# Fitting a minibinder to a COX assembly protein

The surface this binder covers is mostly helical, mixing leucines, alanines, valines and a tyrosine with charged side chains and a short loop containing serine and glycine. It belongs to a COX assembly mitochondrial protein from flowering plants (Mesangiospermae), possibly a single domain of it.

Target: MGYIQEARENHVKKKVEEALRSKMKQKALKECGELTSKYAQCASGRTLSVVWQCRKQAKELNNCLHQL

Starting 80-residue minibinder: NKKERKLKILLKIFTAHFKLIVGEEEAEELEDEYVEKAKKVIEKIIDENDDDEDEEEVIKKLTKKASLKMVKIIVDVVFN

Structure prediction before any mutation:
Amino acid sequence: MGYIQEARENHVKKKVEEALRSKMKQKALKECGELTSKYAQCASGRTLSVVWQCRKQAKELNNCLHQL
Amino acid sequence: NKKERKLKILLKIFTAHFKLIVGEEEAEELEDEYVEKAKKVIEKIIDENDDDEDEEEVIKKLTKKASLKMVKIIVDVVFN
């Protein structure tokens, strides 16, 4: 029964990992949500100028995403 | 082919935003996954906005509509 129990435990570990990854995505969207919206507002309607005009917003969002 | 050209232009724009937010190095590592997800979102947006307006005006309109979805794809790819 060791092999069957081990396989069952490995399946549970995989499900837990998937749930944690989903929670991290939700947490990132919540904690960085204002910065996400701020970048999206800056980028809205801009095409080529976004590299110049939204650099600060992009950096702030990048910093937020990397702190998680 | 109008749809294909719109897709190309919008994907270029989405990728520029991706590189700007995550940096060139990380963007290169995740580009294939980002492009796959971005393509699906862009195709859906193009299909939902069926008009024959001037290409520049359509691209501007779709970029505005897609901006939040685009950033959400970037977050999804970074944490995948």
């Amino acid at each position: 029964m060791g092999y069957i129990q081990e396989a069952r435990e490995n399946h549970v570990k995989k499900k837990v990992e998937e749930a944690l990854r989903s929670k991290m995505k939700q947490k990132a969207l919540k904690e960085c949500g204002e910065l996400t919206s701020k970048y999206a507002q800056c980028a809205s309607g801009r095409t080529l100028s976004v590299v110049w005009q939204c650099r600060k917003q992009a950096k702030e969002l990048n910093n937020c995403l990397h702190q998680l | 082919n109008k749809k294909e050209r719109k897709l190309k232009i919008l994907l270029k724009i989405f990728t520029a935003h991706f590189k700007l937010i995550v940096g060139e190095e990380e963007a290169e590592e995740l580009e294939d996954e980002y492009v796959e997800k971005a393509k699906k979102v862009i195709e859906k947006i193009i299909d939902e906005n069926d008009d024959d307006e001037d290409e520049e005006e359509v691209i501007k309109k779709l970029t505005k509509k897609a901006s939040l979805k685009m950033v959400k794809i970037i977050v999804d790819v970074v944490f995948n």

All structures here are computed, and each outcome reflects how a model rates the predicted interface, with nothing measured. Each step alters the baseline, the best design so far, which meets the target through its first and third helices. Residues are the binder's unless labelled as the target's.

## Step 1: His17→Tyr + Lys60→Leu + Lys64→Ala

His17, in the first helix, hydrogen-bonds to target Tyr39 and touches target Val50. In the third, Lys64 rests against target Gly45, while Lys60 has no steady partner. Do less polar side chains help?

Prediction: The variant is strongly disfavored, and the model cannot place it reliably. Tyrosine may be too large for position 17, though the lost lysines could also matter.

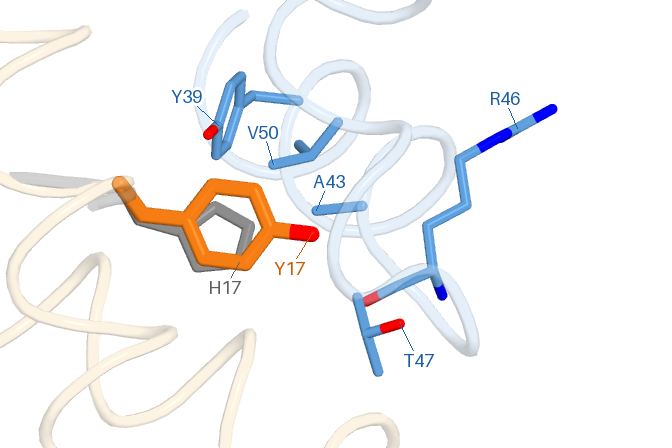
His17→Tyr overlaid on the baseline pose near target Tyr39 and Val50, with the old side chain gray, the new one orange and target residues blue. Throughout, dashed lines are the polar contacts of just the one model drawn; the discussion ignores those that don't recur across predictions.

## Step 2: Ile13→Val + Phe79→Arg + Asn80→Ser

Near the binder's tail, Phe79 lies against target Lys25, Ala28, Leu65 and Leu68. Asn80 grazes target Arg21 and Lys25, and Ile13 makes no consistent contact. Is the aromatic ring needed?

Prediction: This scores about level with the baseline and is not kept. Arg79 meets target Leu29, Leu65 and Leu68, its long carbon chain perhaps substituting for the ring. Asp76 loses its salt bridge to target Lys25.

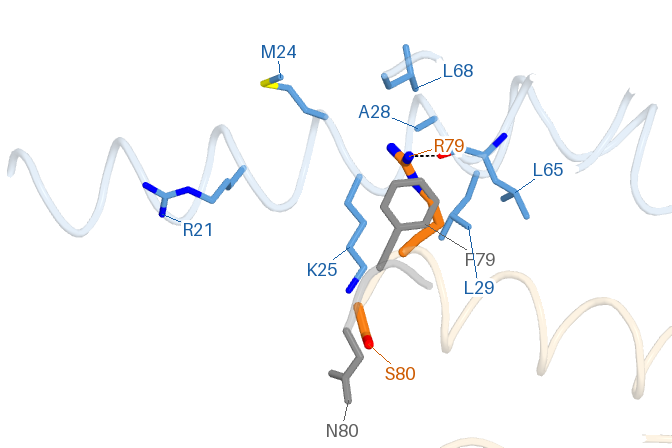
Phe79→Arg + Asn80→Ser near target Arg21, Lys25, Leu65 and Leu68.

## Step 3: Leu20→Val + Ile21→Arg + Val75→Ser

Leu20 and Ile21 together cover target Tyr39, Val50, Val51, Ala58 and Leu61, while Val75 touches target Leu29 and Leu65. Can smaller or charged residues serve?

Prediction: The trio scores far below the baseline, with no dependable placement. Shrinking hydrophobic side chains and adding a charge probably suits this oily surface poorly.

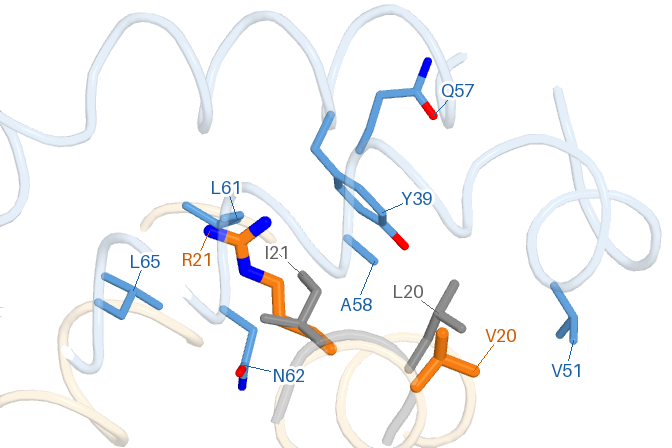
Leu20→Val + Ile21→Arg overlaid on the baseline pose near target Tyr39, Ala58 and Leu61.

## Step 4: Val22→Met + Asp76→Ala

Val22 brushes target Asn62, and Asp76 forms the salt bridge with target Lys25. What happens when one grows and the other loses its charge?

Prediction: The calculation disfavors the pair and leaves the binder's position uncertain. Removing a polar partner for the lysine may hurt, but so might the methionine.

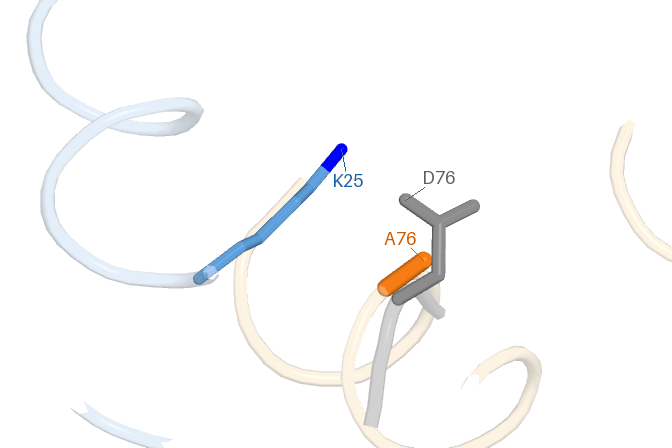
Asp76→Ala beside target Lys25.

## Step 5: Ile59→Thr + Asp76→Asn

Ile59, in the third helix, has no regular target contact. Can Asp76 trade its charge for an amide opposite target Lys25?

Prediction: The outcome is essentially unchanged, and the baseline stays. Asn76 still lies against the lysine, suggesting that the salt bridge itself is dispensable.

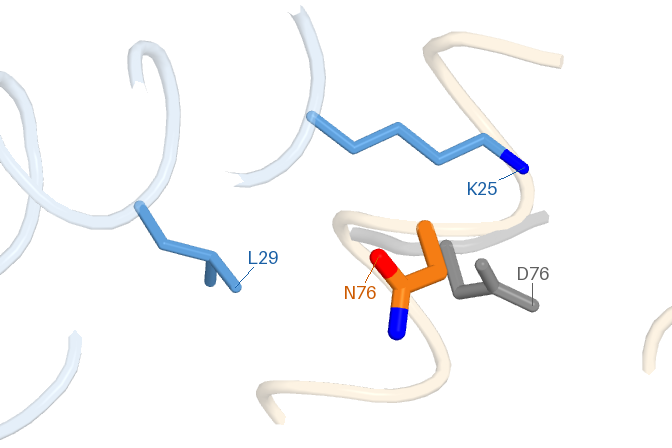
Asp76→Asn near target Lys25 and Leu29.

## Step 6: Ile13→Phe + Lys64→Glu + Met70→Leu

Ile13 lacks a steady partner, Lys64 touches target Gly45, and Met70 skims target Tyr39. How do an added ring and a reversed charge fare?

Prediction: They roughly tie with the baseline and are set aside. Phe13 reaches target Thr47, while Glu64 only grazes the loop and other third-helix contacts drop away. Gains and losses may cancel.

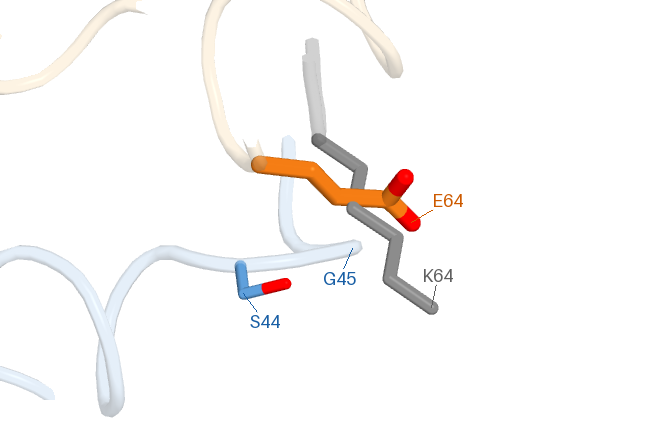
Lys64→Glu beside target Ser44 and Gly45.

## Step 7: Ala16→Leu + Val75→Ile + Val78→Ile

Of these three, only Val75 consistently meets the target, at its Leu29 and Leu65. Is there room for larger hydrophobic residues?

Prediction: The calculation strongly favors the set, which becomes the baseline. Leu16 reaches target Leu48, Val50 and Val51, Ile75 sits against target Leu65, and Ile78 brushes that same residue. Extra hydrophobic coverage is a plausible cause, though no single change is isolated.

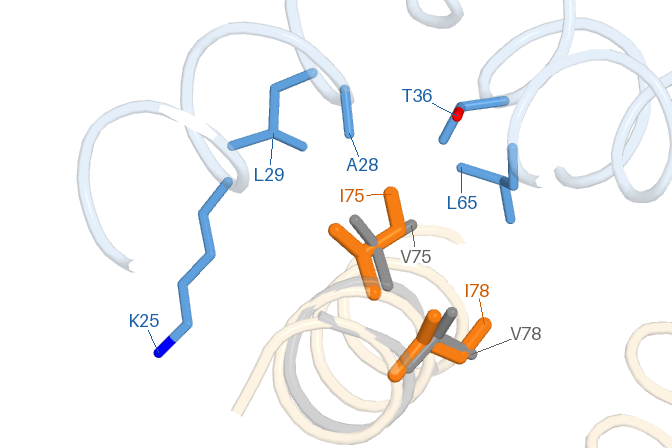
Val75→Ile + Val78→Ile near target Leu29, Thr36 and Leu65.

## Step 8: Glu26→His + Lys64→Thr + Asn80→Trp

Glu26, in the second helix, just reaches target His66. Lys64 contacts target Gly45, and Asn80 skims target Arg21. Can these edges offer more?

Prediction: The variant scores below the baseline. Thr64 hydrogen-bonds to the backbone of target Gly45, but His26 and Trp80 gain nothing, and Phe79 loses target Leu65. That loss may outweigh the new bond.

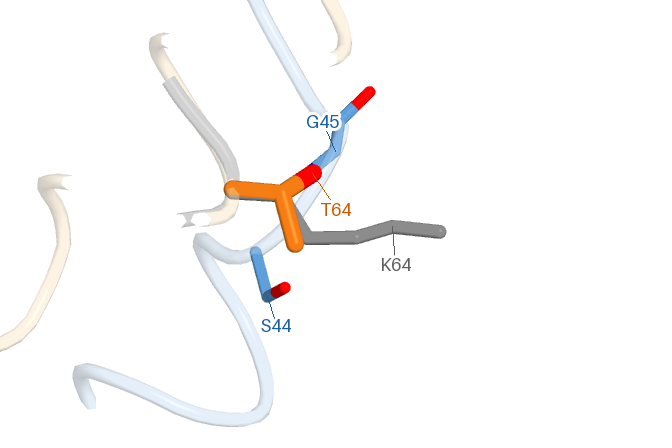
Lys64→Thr beside target Ser44 and Gly45.

## Step 9: His17→Gln + Lys72→Leu

His17 hydrogen-bonds to target Tyr39 and now touches target Ala43 as well as Val50. Lys72 leans on target Leu29. What do an amide and a leucine do here?

Prediction: The pair scores far above the baseline and replaces it. Gln17 keeps the hydrogen bond, while Leu72 makes only glancing contact. Thr63 gains a bond to the backbone of target Gly45 and Val71 picks up target Ala40, although Leu16 and Leu20 shed contacts. Flexible glutamine may let both helices settle better.

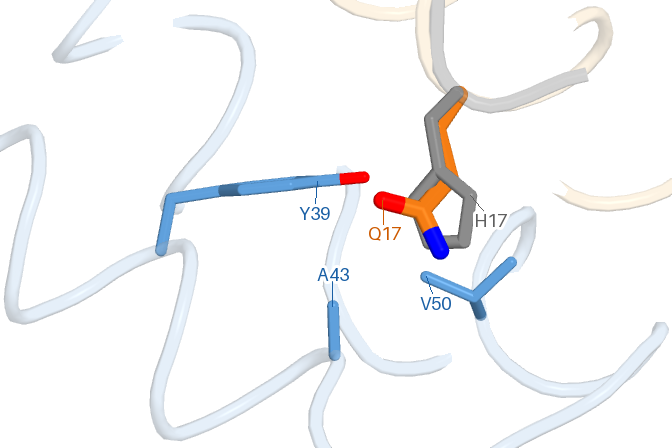
His17→Gln near target Tyr39, Ala43 and Val50.

## Step 10: Ile21→His + Ser67→Leu

Ile21 nestles among target Tyr39, Ala58 and Leu61. Ser67 hydrogen-bonds to the backbone of target Ala40 and touches target Ser44. Can they swap polar and hydrophobic character?

Prediction: The swap is heavily disfavored. His21 loses target Tyr39 and a backbone hydrogen bond to target Asn62, while Leu67 shifts to target Tyr39 and Val50. Leucine cannot reproduce serine's side-chain bond, and the binder seems to slip.

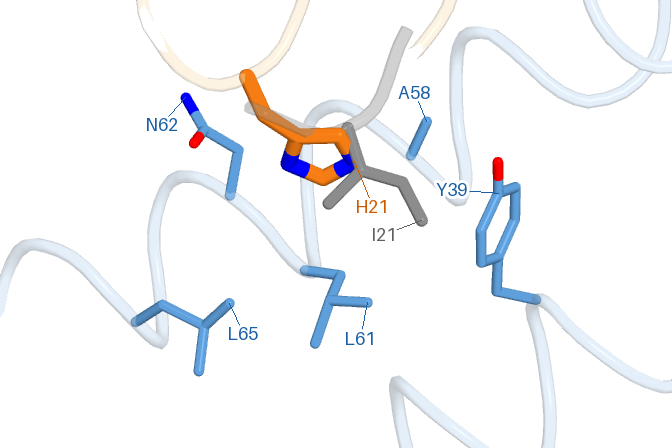
Ile21→His among target Tyr39, Ala58, Leu61 and Asn62.

## Step 11: Ile21→Tyr + Val71→Trp + Asn80→Glu

Ile21 and Val71 both touch target Tyr39, with Val71 also covering target Thr36 and Ala40. Asn80 lies near target Arg21. Will large rings and an acidic tail fit?

Prediction: The design falls far below the baseline, and no trustworthy arrangement emerges. Crowding around the target's tyrosine is a likely reason.

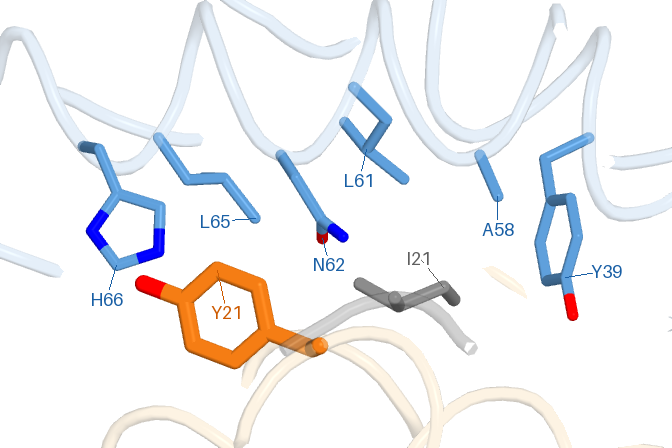
Ile21→Tyr near target Tyr39, Leu61 and Leu65.

## Step 12: Lys60→His + Ser67→Asn

Lys60 grazes target Gly45, and Ser67 bonds to target Ala40. Would other polar groups suit the loop region?

Prediction: These changes are disfavored. His60 bonds to the backbone of target Gly45 and Asn67 adds a bond to target Ser44, but Thr63 loses its own, and Ile21 and Val71 give up some packing. The new bonds may come at the expense of fit.

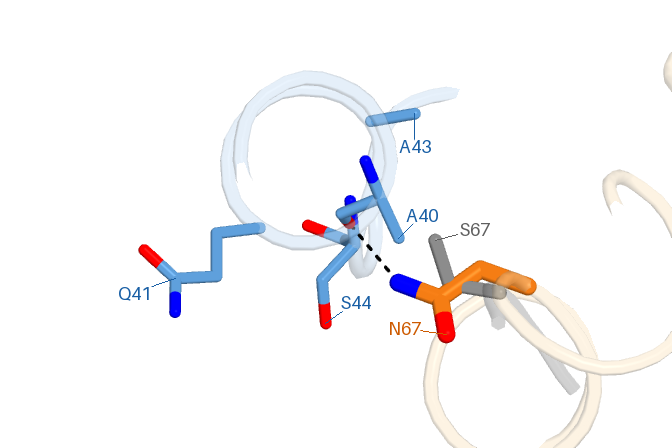
Ser67→Asn near target Ala40 and Ser44.

## Step 13: Ile13→Tyr + Asn80→Tyr

Ile13 now rests on target Thr47, while Asn80 still skims target Arg21. What about a tyrosine at each end of the interface?

Prediction: The result lands below the baseline. Tyr13 adds target Leu48 and Tyr80 remains marginal, while Ile21, Ile75 and Phe79 lose contacts. Bulk at the ends may disturb the packing between them.

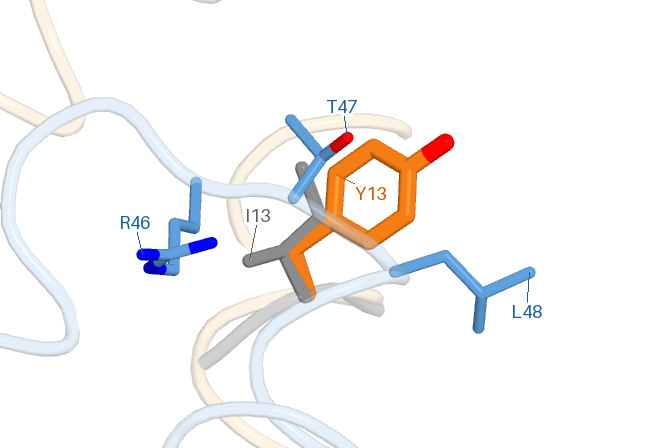
Ile13→Tyr beside target Arg46, Thr47 and Leu48.

## Step 14: Leu16→Ala + Leu30→Phe + Leu72→Lys

Leu16 now only brushes target Leu48 and Val51, as Leu72 does target Leu29 and Thr36. Leu30, in the second helix, has no stable contact. Does undoing two earlier changes matter?

Prediction: There is little difference, so the baseline stands. Ala16 and Lys72 make similarly faint contacts, Phe30 finds no partner, and Ser67 loses its hydrogen bond. Leu16 and Leu72 look dispensable here, pointing tentatively to Gln17 for the gain in step 9.

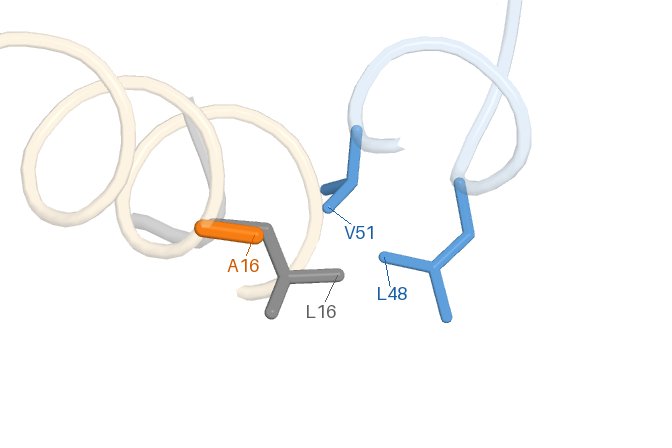
Leu16→Ala near target Leu48 and Val51.

## Step 15: Ile21→Trp + Val71→Phe

These two branched residues meet target Tyr39 from different helices. Could this pair of rings pack against it instead?

Prediction: The calculation strongly disfavors them and finds no convincing placement. As in step 11, the space appears too tight for aromatics at both positions.

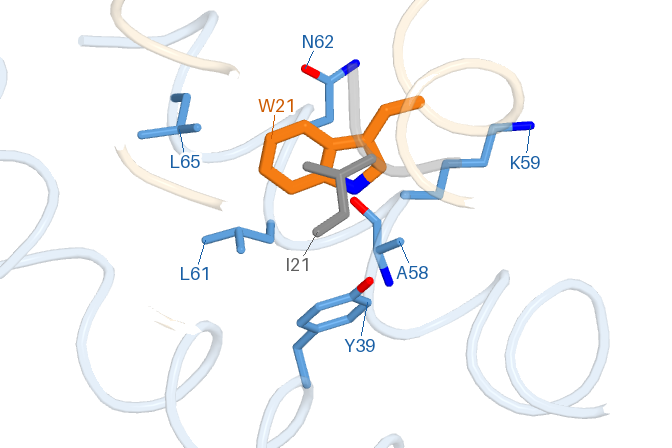
Ile21→Trp near target Tyr39, Ala58 and Leu61.

## Step 16: Thr63→Phe + Leu72→Glu + Ile78→Val

Thr63 bonds to the backbone of target Gly45. Leu72 lightly contacts target Leu29 and Thr36, and Ile78 grazes target Leu65. Can packing replace the hydrogen bond?

Prediction: This combination scores far below the baseline. Phe63 lies against target Ala43, Arg46 and Thr47, but the bonds from positions 63 and 67 disappear, and Glu72 and Val78 offer little contact. The ring may displace the helix along the loop.

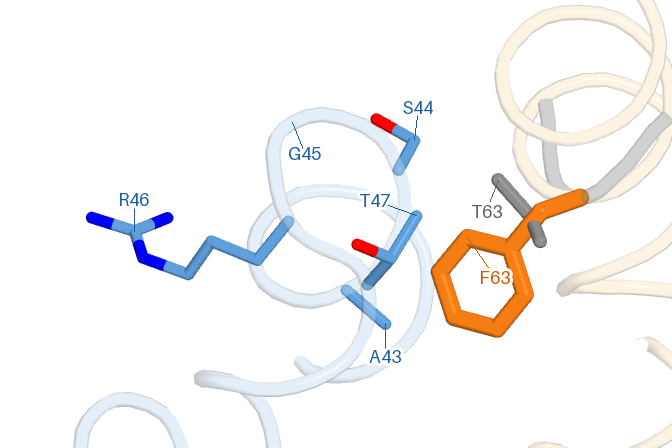
Thr63→Phe beside target Ala43, Gly45, Arg46 and Thr47.

## Step 17: Thr63→His + Lys64→Tyr

Both old residues engage target Gly45. How does the loop receive rings that can form hydrogen bonds?

Prediction: They are disfavored by a wide margin. His63 bonds to the backbone of target Gly45 and Arg46, and Tyr64 touches target Ser44, yet Gln17 and Ser67 lose their hydrogen bonds. Bulk here probably unsettles the wider interface.

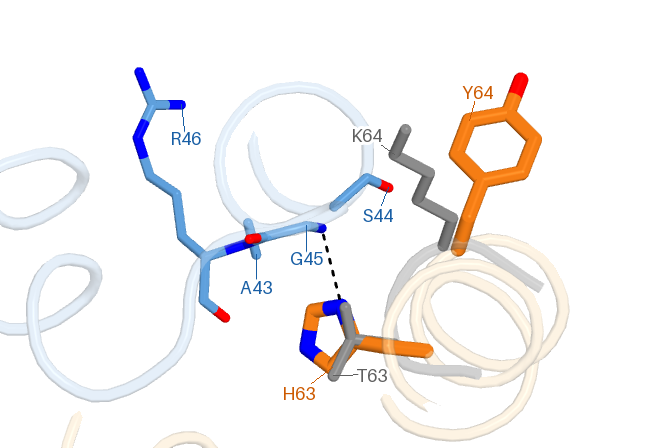
Thr63→His + Lys64→Tyr beside target Ser44, Gly45 and Arg46.

## Step 18: Lys64→Tyr + Asp76→Ile

Lys64 sits against target Gly45, and Asp76 pairs with target Lys25. Can more hydrophobic residues replace both charges?

Prediction: The variant drops far below the baseline, its position unresolved. A ring by the loop or a nonpolar neighbor for the lysine could be responsible, but there are no reliable contacts to decide.

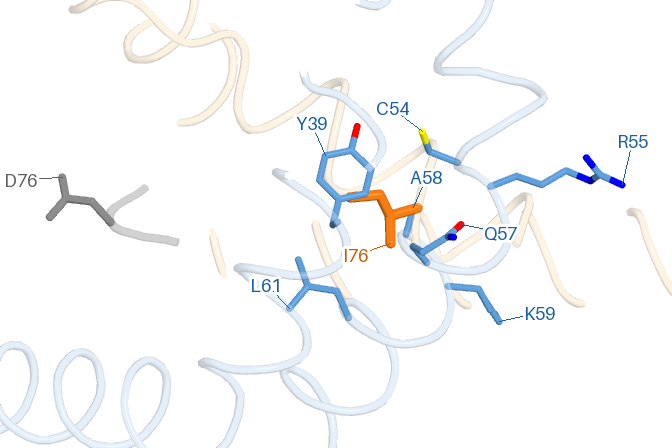
Asp76→Ile overlaid on the baseline pose, with target Tyr39, Cys54, Ala58 and Leu61 drawn.

## The best design

The step 9 design scores far above the start and has a confidently predicted interface. It carries Ala16→Leu + His17→Gln + Lys72→Leu + Val75→Ile + Val78→Ile.

Final sequence: NKKERKLKILLKIFTLQFKLIVGEEEAEELEDEYVEKAKKVIEKIIDENDDDEDEEEVIKKLTKKASLKMVLIIIDVIFN

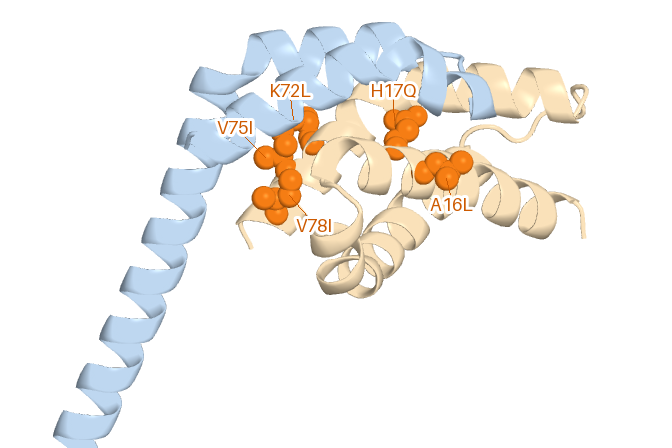
The final complex, with the target pale blue, the binder pale orange and side chains that differ from the start as orange spheres.

## What this target wants

The predictions favor a core of branched hydrophobic side chains: Leu20 at target Ala58, Ile21 and Val71 around target Tyr39, and Ile75 against target Leu29, Thr36 and Leu65. Phe79 extends this patch, though arginine is tolerated there.

Around that core they favor modestly sized polar residues: Gln17 bonding to target Tyr39, and Thr63 and Ser67 bonding to the target backbone at Gly45 and Ala40. Position 76 accepts aspartate or asparagine opposite target Lys25.

Because changes come in groups, individual blame is uncertain. Still, the predictions argue against rings or charge at 21, aromatics at 17, 63, 71 and 80, larger residues at 67, and nonpolar ones at 76. They favor preserving the fit of both helices over adding hydrogen bonds at the target's loop.